Biochemist: What surface does the nanobody cover on this peptidase S1 domain-containing protein from Bacillales?

Structural biologist: A patch of strands, loops and short helices, mixing aromatic and aliphatic side chains with charged groups and exposed backbone. Every structure and binding effect here is computed, not measured.

Biochemist: The target sequence is: MFKLSMNENQIMNTGILKIKQNKTKFISNASLIMGWKYPLVCTAAHCVFDWYKQTNANEITFITYDNQEYEVEEVYVSKEWVQNGIVDYDTAFLTLKKPPLETDNIIKPIFNNTSKKQHALIPYIQKKFFRKNKIEIIKNITFEDHIHNSSLLGVKGKAGVGSSGSPWLLKKDRDYFQFSNTSLSFNSVKDIVWGPYWGEHIENLYLHANKKGNNLESIKTYKL

The starting nanobody is: QVQLVESGGGLVQAGASLRLSCAASGSVSDDYTVVMGWYRQAPGKQRELVAAINLQTGRLNYADSVKGRFTISRDRAKNMVYLQMNSLKPEDTAVYYCNFQAKLLSYITMSWGQGTQVTVSS

The predicted pose of the binder on its target:
């Protein structure tokens, strides 16, 4: 347990996922994000649906920076990720079995940003060998993918083990808005972390997660 | 670090065939789950999946627009992945990229080839 500066209130809505997938257990990053009726959890799709092996997660627990634990109920991922492994769709929204009723300064989503250059704050929890969790923050300006001409956004920073799913935040007045999440690195490009651009395709996923709909033509849903 | 080199593109008439090749060099540890495949990008469009093969399971995946016309395969001994493209249409015109994706737990890493142009004239 420890305290940080005023940014800690926004960071307290970030955390990790403990994921069980078949016989494997691992950790990723995630955020608690504003929903319509209840908050949602946001992470990378590849953390909660393995398109490589075509497997769902068996159990997922979201644990916030301040050690609040929430069991995940439903997982919402785009079928473009599930079927085709398209990293531009590497975002997932999760519902909680017992969602919190009130959350101070909850992170809000923002979609369809016309500027691809945002001053990103990317908190992620890094397990330390010596028992303490430590929050790392990548702070840098995002940029377009001019290397492969994808819709991905890049930011200079080191890709730490377990950083997948970390929220990419921008600050506007007193509020923090999430506009992407940590997805992957490229072998040929050192010290750049990449995340999906949150256009209409991710907005559509968010809308369906709020409606708690069943599987639709463009969206896969599964229940834990 | 995995590097990818494509070959086999060209200009052909509608209805013709082409075979693309992707040579992979380098490796990742056996702990990774690896998928290789082909993506394509037409001018002004986003890069889209064409076909992929899971190197551990052999599972194949094809875009709907190419099912029945394209076949992905691999030669394990030569570390090669191929895309056989039959019944080519003008809408198949694009730069075709070989792709390597590897996953270990929550970590993903990726490599792209430099691309090979396929042009299908009507």
């Amino acid at each position: 347990m420890f305290k940080l500066s005023m940014n800690e209130n926004q960071i307290m809505n970030t955390g990790i996922l403990k994921i069980k997938q078949n016989k494997t257990k691992f950790i990723s990053n995630a955020s608690l994000i504003m929903g319509w009726k209840y908050p949602l959890v946001c992470t990378a799709a590849h953390c909660v649906f393995d398109w490589y092996k075509q497997t769902n997660a068996n159990e997922i627990t979201f644990i916030t920076y301040d050690n609040q634990e929430y069991e995940v109920e439903e997982v919402y991922v785009s079928k473009e990720w599930v079927q085709n492994g398209i990293v531009d769709y590497d975002t997932a929204f999760l519902t909680l079995k017992k969602p919190p009723l009130e959350t101070d300064n909850i992170i809000k989503p923002i979609f369809n940003n016309t500027s691809k250059k945002q001053h990103a704050l990317i908190p992620y929890i890094q397990k330390k060998f010596f028992r303490k969790n430590k929050i790392e923050i990548i702070k840098n300006i995002t940029f377009e993918d001019h290397i492969h001409n994808s819709s991905l956004l890049g930011v200079k920073g080191k890709a730490g083990v377990g950083s997948s799913g970390s929220p990419w935040l921008l600050k506007k007045d007193r509020d923090y808005f999430q506009f992407s999440n940590t997805s992957l690195s490229f072998n040929s490009v050192k010290d750049i972390v990449w995340g999906p651009y949150w256009g209409e395709h991710i907005e559509n996923l968010y809308l369906h997660a709020n409606k708690k709909g069943n599987n639709l033509e463009s969206i896969k849903t599964y229940k834990l | 670090q995995v590097q990818l080199v494509e070959s086999g593109g060209g200009l052909v008439q509608a209805g013709a065939s082409l075979r693309l090749s992707c040579a992979a060099s380098g490796s990742v540890s056996d702990d990774y789950t690896v998928v290789m495949g082909w993506y394509r990008q037409a001018p002004g469009k986003q890069r889209e999946l064409v076909a992929a093969i899971n190197l551990q399971t052999g599972r194949l995946n094809y875009a709907d627009s190419v099912k029945g016309r394209f076949t992905i395969s691999r030669d394990r001994a030569k570390n090669m992945v191929y895309l056989q493209m039959n019944s080519l249409k003008p809408e198949d015109t694009a730069v075709y990229y070989c792709n390597f994706q590897a996953k270990l737990l929550s970590y993903i890493t990726m490599s792209w080839g430099q691309g090979t142009q396929v042009t299908v004239s009507s």

Numbering runs sequentially along each chain, with no antibody scheme. Each mutant is compared with the template, the best design so far. What does V35H with L105G do?

Structural biologist: Predicted binding is much weaker. In the template, CDR1's V35 rests against the target's W51 and Y52, and CDR3's L105 against its F26. Histidine is bulkier and more polar than valine, and glycine has no side chain, so both hydrophobic contacts may suffer. The mutant has no reliable pose to confirm that.

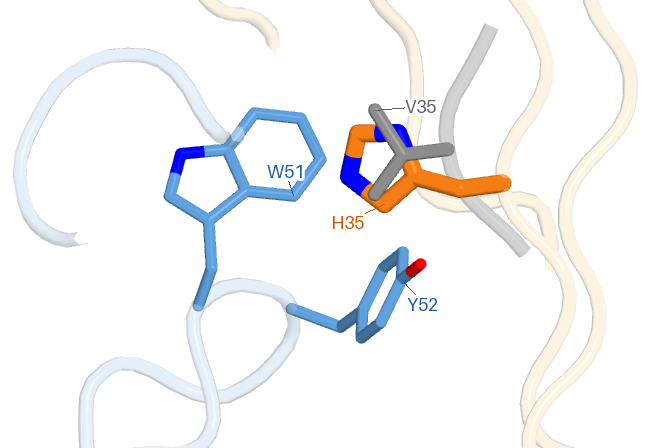
V35H beside the target's W51 and Y52, with the old side chain gray, the new one orange and target residues blue. Only one of the repeated predictions is pictured each time, with dashes for its possible hydrogen bonds; the text counts only contacts that most of the models share.

Biochemist: And K103R with M110H?

Structural biologist: This is expected to be a much weaker binder. In CDR3, K103 forms a salt bridge with the target's D50, while M110 lies against its V87, L184 and F186. Arginine keeps the charge but changes the shape, and histidine probably suits that greasy patch poorly. The mutant's placement is uncertain.

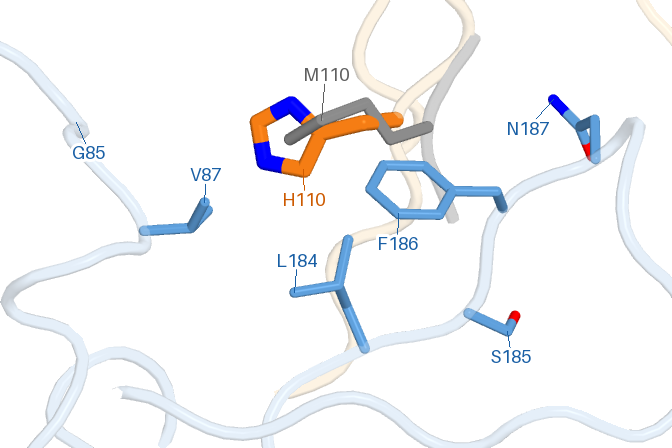
M110H overlaid on the template's pose, near the target's V87, L184 and F186.

Biochemist: What about F100P with K103E?

Structural biologist: The pair is expected to hurt badly, and yields no dependable pose. Glutamate would put a negative charge beside the target's D50, replacing attraction with repulsion. F100 only grazes the target's N187, but proline could distort the base of CDR3.

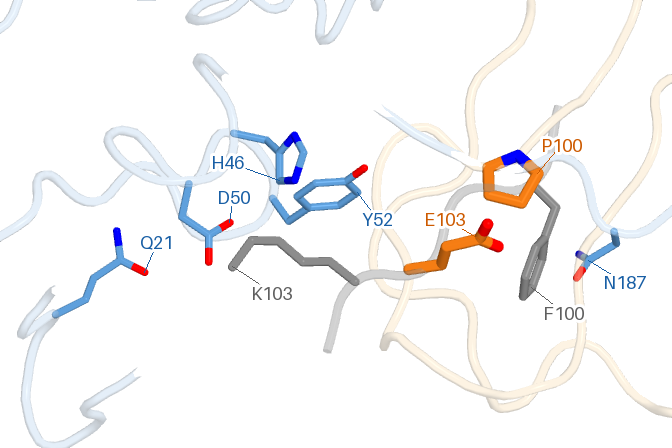
K103E and F100P overlaid on the template's pose, with the target's H46, D50, Y52 and N187.

Biochemist: How does T33Y with S111N fare?

Structural biologist: Predicted binding is far weaker. CDR1's T33 nestles against the target's Y52 and K53, and CDR3's S111 hydrogen-bonds to its N187. Both replacements are larger and might crowd these contacts, though the model cannot place the mutant with confidence.

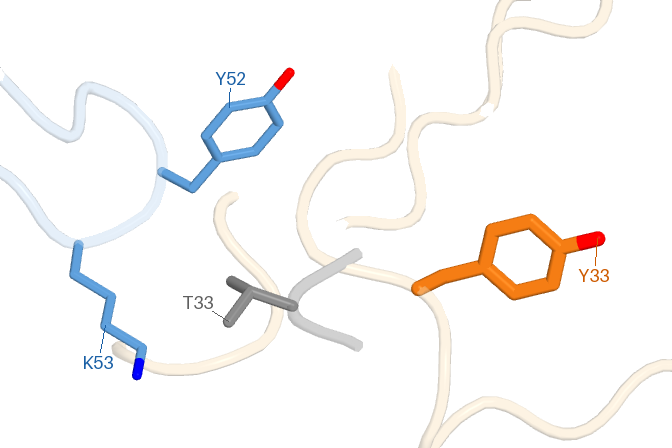
T33Y overlaid on the template's pose, beside the target's Y52 and K53.

Biochemist: Suppose we take I108H with M110L?

Structural biologist: That is expected to be a far weaker binder, again without a settled pose. I108 sits among the target's H46, Y52 and L184, and its backbone pairs with S185, as does that of M110. A polar ring at 108 or a branched chain at 110 might unseat this strand-like stretch of CDR3.

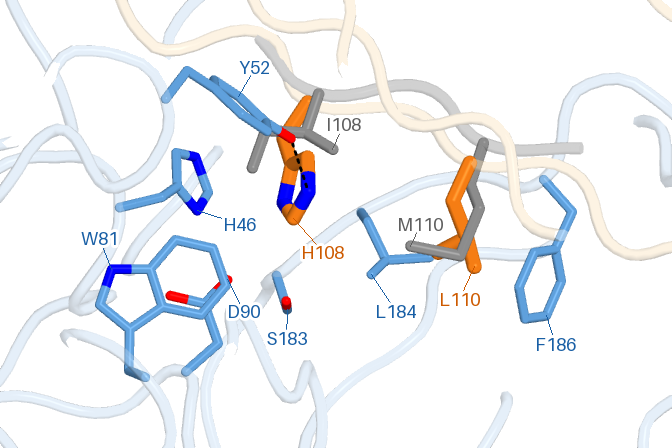
I108H and M110L with the target's H46, Y52, L184 and F186.

Biochemist: And V35P with K103L?

Structural biologist: Predicted binding is weaker. Leucine cannot make lysine's salt bridge to the target's D50, and proline may bend the backbone where V35 meets the target's W51 and Y52. With no trustworthy pose, both remain guesses.

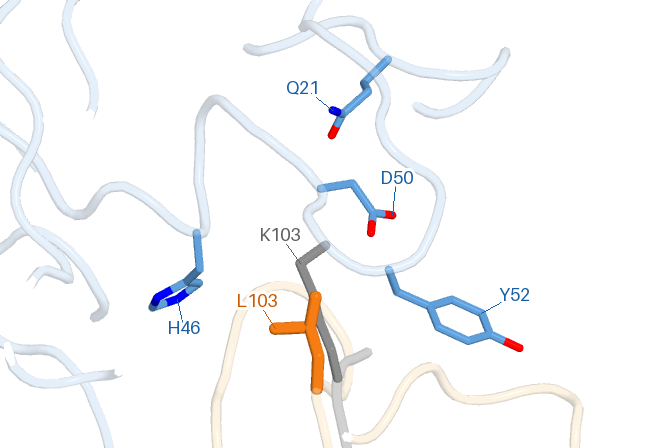
K103L with the target's Q21, H46, D50 and Y52.

Biochemist: What happens with K103R and L105A?

Structural biologist: They are expected to hurt, and the pose is unresolved. Alanine offers the target's F26 less surface than leucine does. Arginine may fit less well where K103 lies along the target's H46, D50 and Y52, but it has a partner mutation each time, so its own effect is unknown.

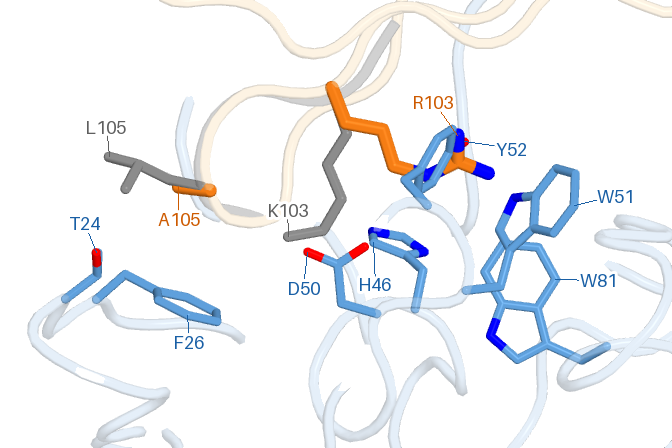
K103R and L105A overlaid on the template's pose, near the target's F26, H46, D50 and Y52.

Biochemist: How about Q101V with K103V?

Structural biologist: Much weaker binding is predicted. CDR3's Q101 both touches and hydrogen-bonds to the target's Y52. Valine side chains can supply neither that bond nor the salt bridge to D50, which may be why no convincing pose emerges.

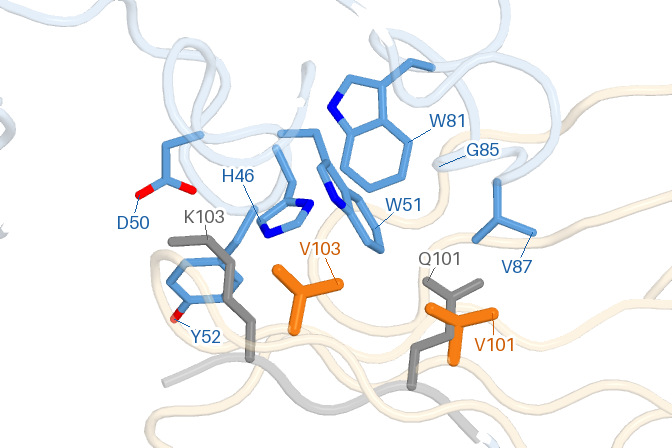
K103V and Q101V with the target's H46, D50, W51 and Y52.

Biochemist: And I108Y with T109A?

Structural biologist: This mutant is expected to be a weaker binder. Tyrosine may be too large for isoleucine's place between the target's H46, Y52 and L184, and alanine lacks the hydroxyl with which T109 can bond to its N187. The new contacts cannot be modelled reliably.

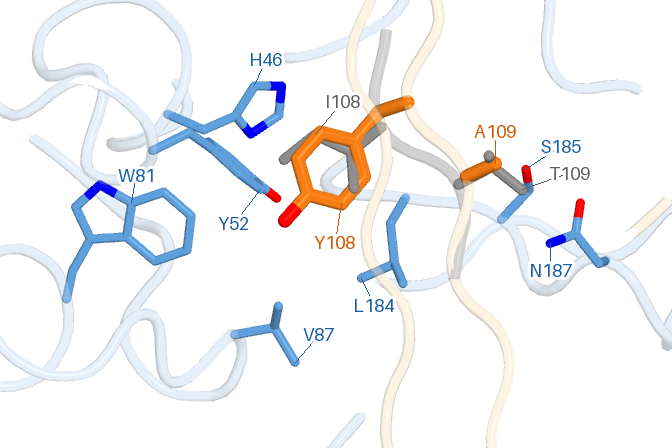
I108Y and T109A overlaid on the template's pose, near the target's H46, Y52, L184 and N187.

Biochemist: What does Y32W with T33D do?

Structural biologist: Predicted binding is stronger, and this becomes the template. Where T33 simply leaned on the target's Y52 and K53, D33 forms a salt bridge with K53. That plausibly outweighs sitting near the like-charged D50. The binder's T109 also gains a hydrogen bond to the target's S185 backbone. Neither residue at CDR1 position 32 makes steady contact, though an indirect contribution is possible.

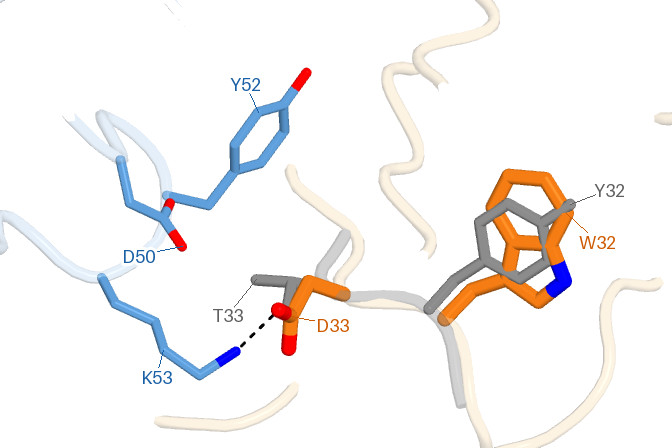
T33D and Y32W with the target's D50, Y52 and K53.

Biochemist: From there, what about D33L with F100L?

Structural biologist: The combination is expected to hurt considerably. L33 lies against the target's Y52 and K53 but gives up the salt bridge, and L100 loses phenylalanine's faint touch on N187. The binder's Y39 and T109 also lose hydrogen bonds to the target's backbone. Hydrophobic contact at 33 may be a poor substitute for charge, but F100L could be responsible too.

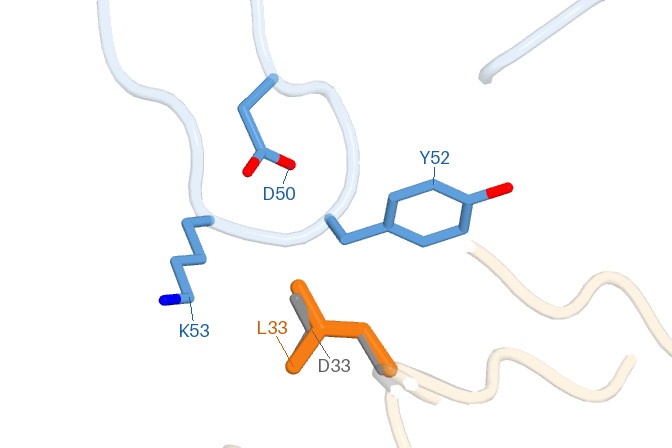
D33L with the target's D50, Y52 and K53.

Biochemist: And T57D with Y107H?

Structural biologist: This is expected to be a stronger binder, so both mutations join the template. CDR2 position 57 has no steady contact before or after. In CDR3, Y107 hydrogen-bonds to the target's S185, whereas H107 only brushes S164 and S185. Elsewhere, Q101 gains contact with the target's W51, and M110 with its L184. Neighbouring residues may settle better, but the mutated residues' own contacts do not explain the gain.

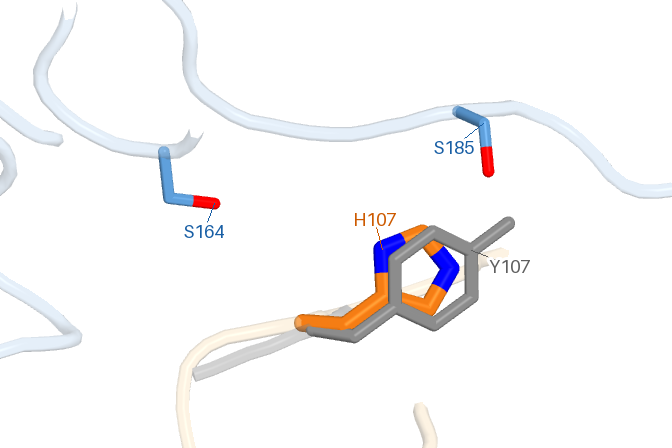
Y107H with the target's S164 and S185.

Biochemist: What about Q56N with L105F?

Structural biologist: They are expected to help, and both are carried forward. L105 touches only the target's F26, while F105 spreads across T24 as well, so a broad aromatic ring seems to suit this strand surface. In CDR2, N56 loses glutamine's glancing contact with the target's K53, while R59 gains a hydrogen bond to that residue's backbone. F105 is the likelier contributor, though it is not isolated.

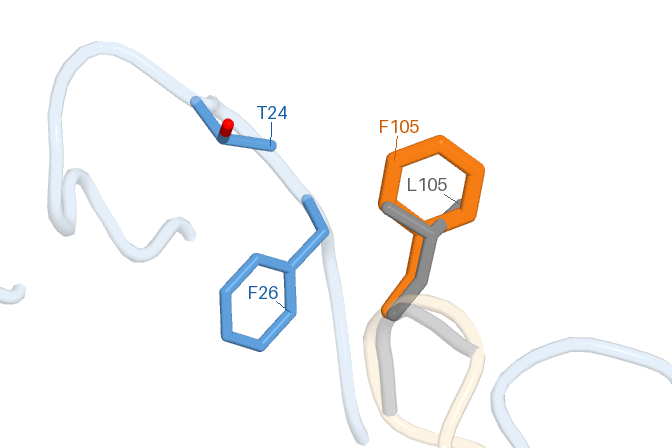
L105F with the target's T24 and F26.

Biochemist: How does D33G with A52T fare?

Structural biologist: Predicted binding is much weaker. Glycine forfeits the salt bridge to the target's K53 and scarcely reaches Y52. In CDR2, the binder's A52 skims the target's W51, whereas T52 skims N84. Some contacts form elsewhere, but the binder's Y39 and R59 lose hydrogen bonds to the backbone of N84 and K53, respectively.

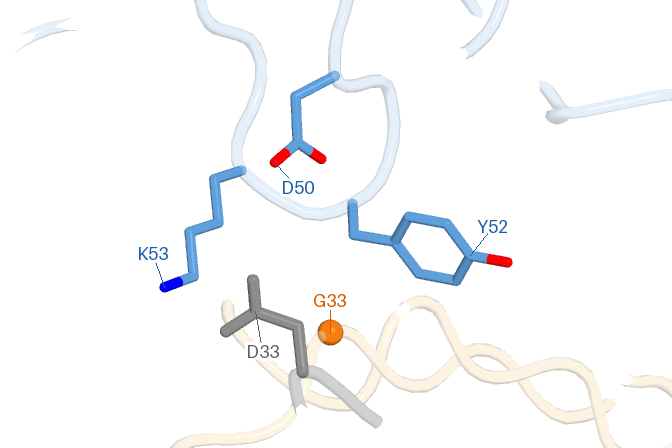
D33G with the target's D50, Y52 and K53.

Biochemist: And D33G with F100L?

Structural biologist: It is expected to be a far weaker binder. The salt bridge goes, L100 makes no lasting contact, and the pose shifts, with the binder's R59 leaving the target's K53 for the backbone of W51. Every mutant that removes D33 fares much worse, suggesting that its charge matters, although each carries a second mutation.

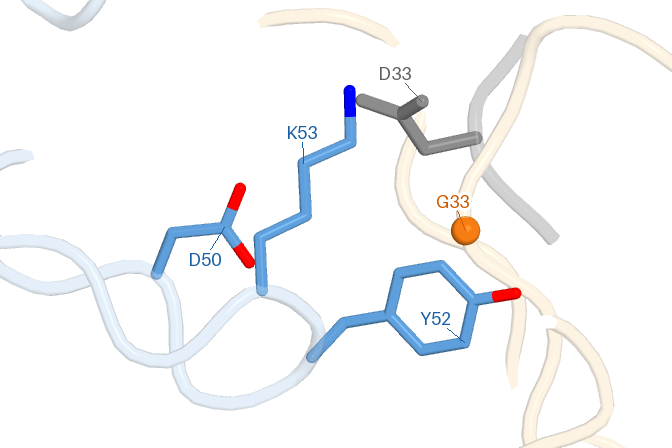
D33G beside the target's D50, Y52 and K53.

Biochemist: Which design comes out best overall?

Structural biologist: The one carrying Y32W, T33D, Q56N, T57D, L105F and Y107H. Its predicted binding is much stronger than the starting design's, and its interface is confidently modelled.

Its sequence is: QVQLVESGGGLVQAGASLRLSCAASGSVSDDWDVVMGWYRQAPGKQRELVAAINLNDGRLNYADSVKGRFTISRDRAKNMVYLQMNSLKPEDTAVYYCNFQAKLFSHITMSWGQGTQVTVSS

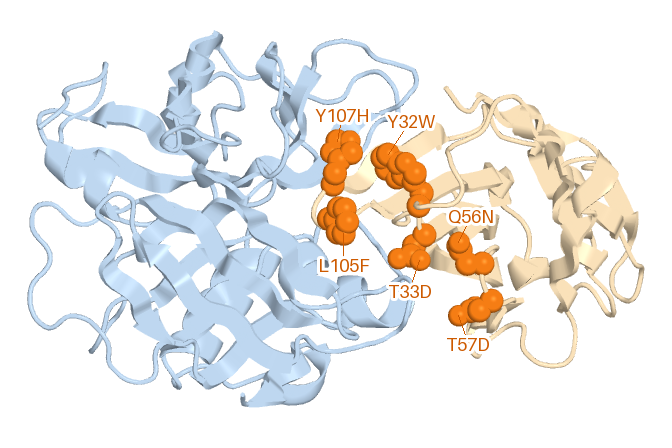
The final complex, with the target pale blue, the binder pale orange and side chains that differ from the start as orange spheres.

Biochemist: So what does this target want from a binder?

Structural biologist: The predictions favor complementary charges on either side of the target's Y52: aspartate at binder position 33 for K53, and lysine at 103 for D50. They favor hydrophobic side chains of fitting shape, with V35 against the target's W51 and Y52, F105 across T24 and F26, I108 among H46, Y52 and L184, and M110 on V87, L184 and F186.

Hydrogen bonds complete the modelled interface. The CDR3 backbone pairs with the target's S185 and N187, while Q101 bonds to Y52, S106 to the I27 backbone, and T109 and S111 to N187.

The predictions argue against losing either salt bridge, shrinking position 105, putting rings at 108 or 110, or introducing proline at 35 or 100. Because the mutations all come in pairs, these preferences for individual positions remain inferences.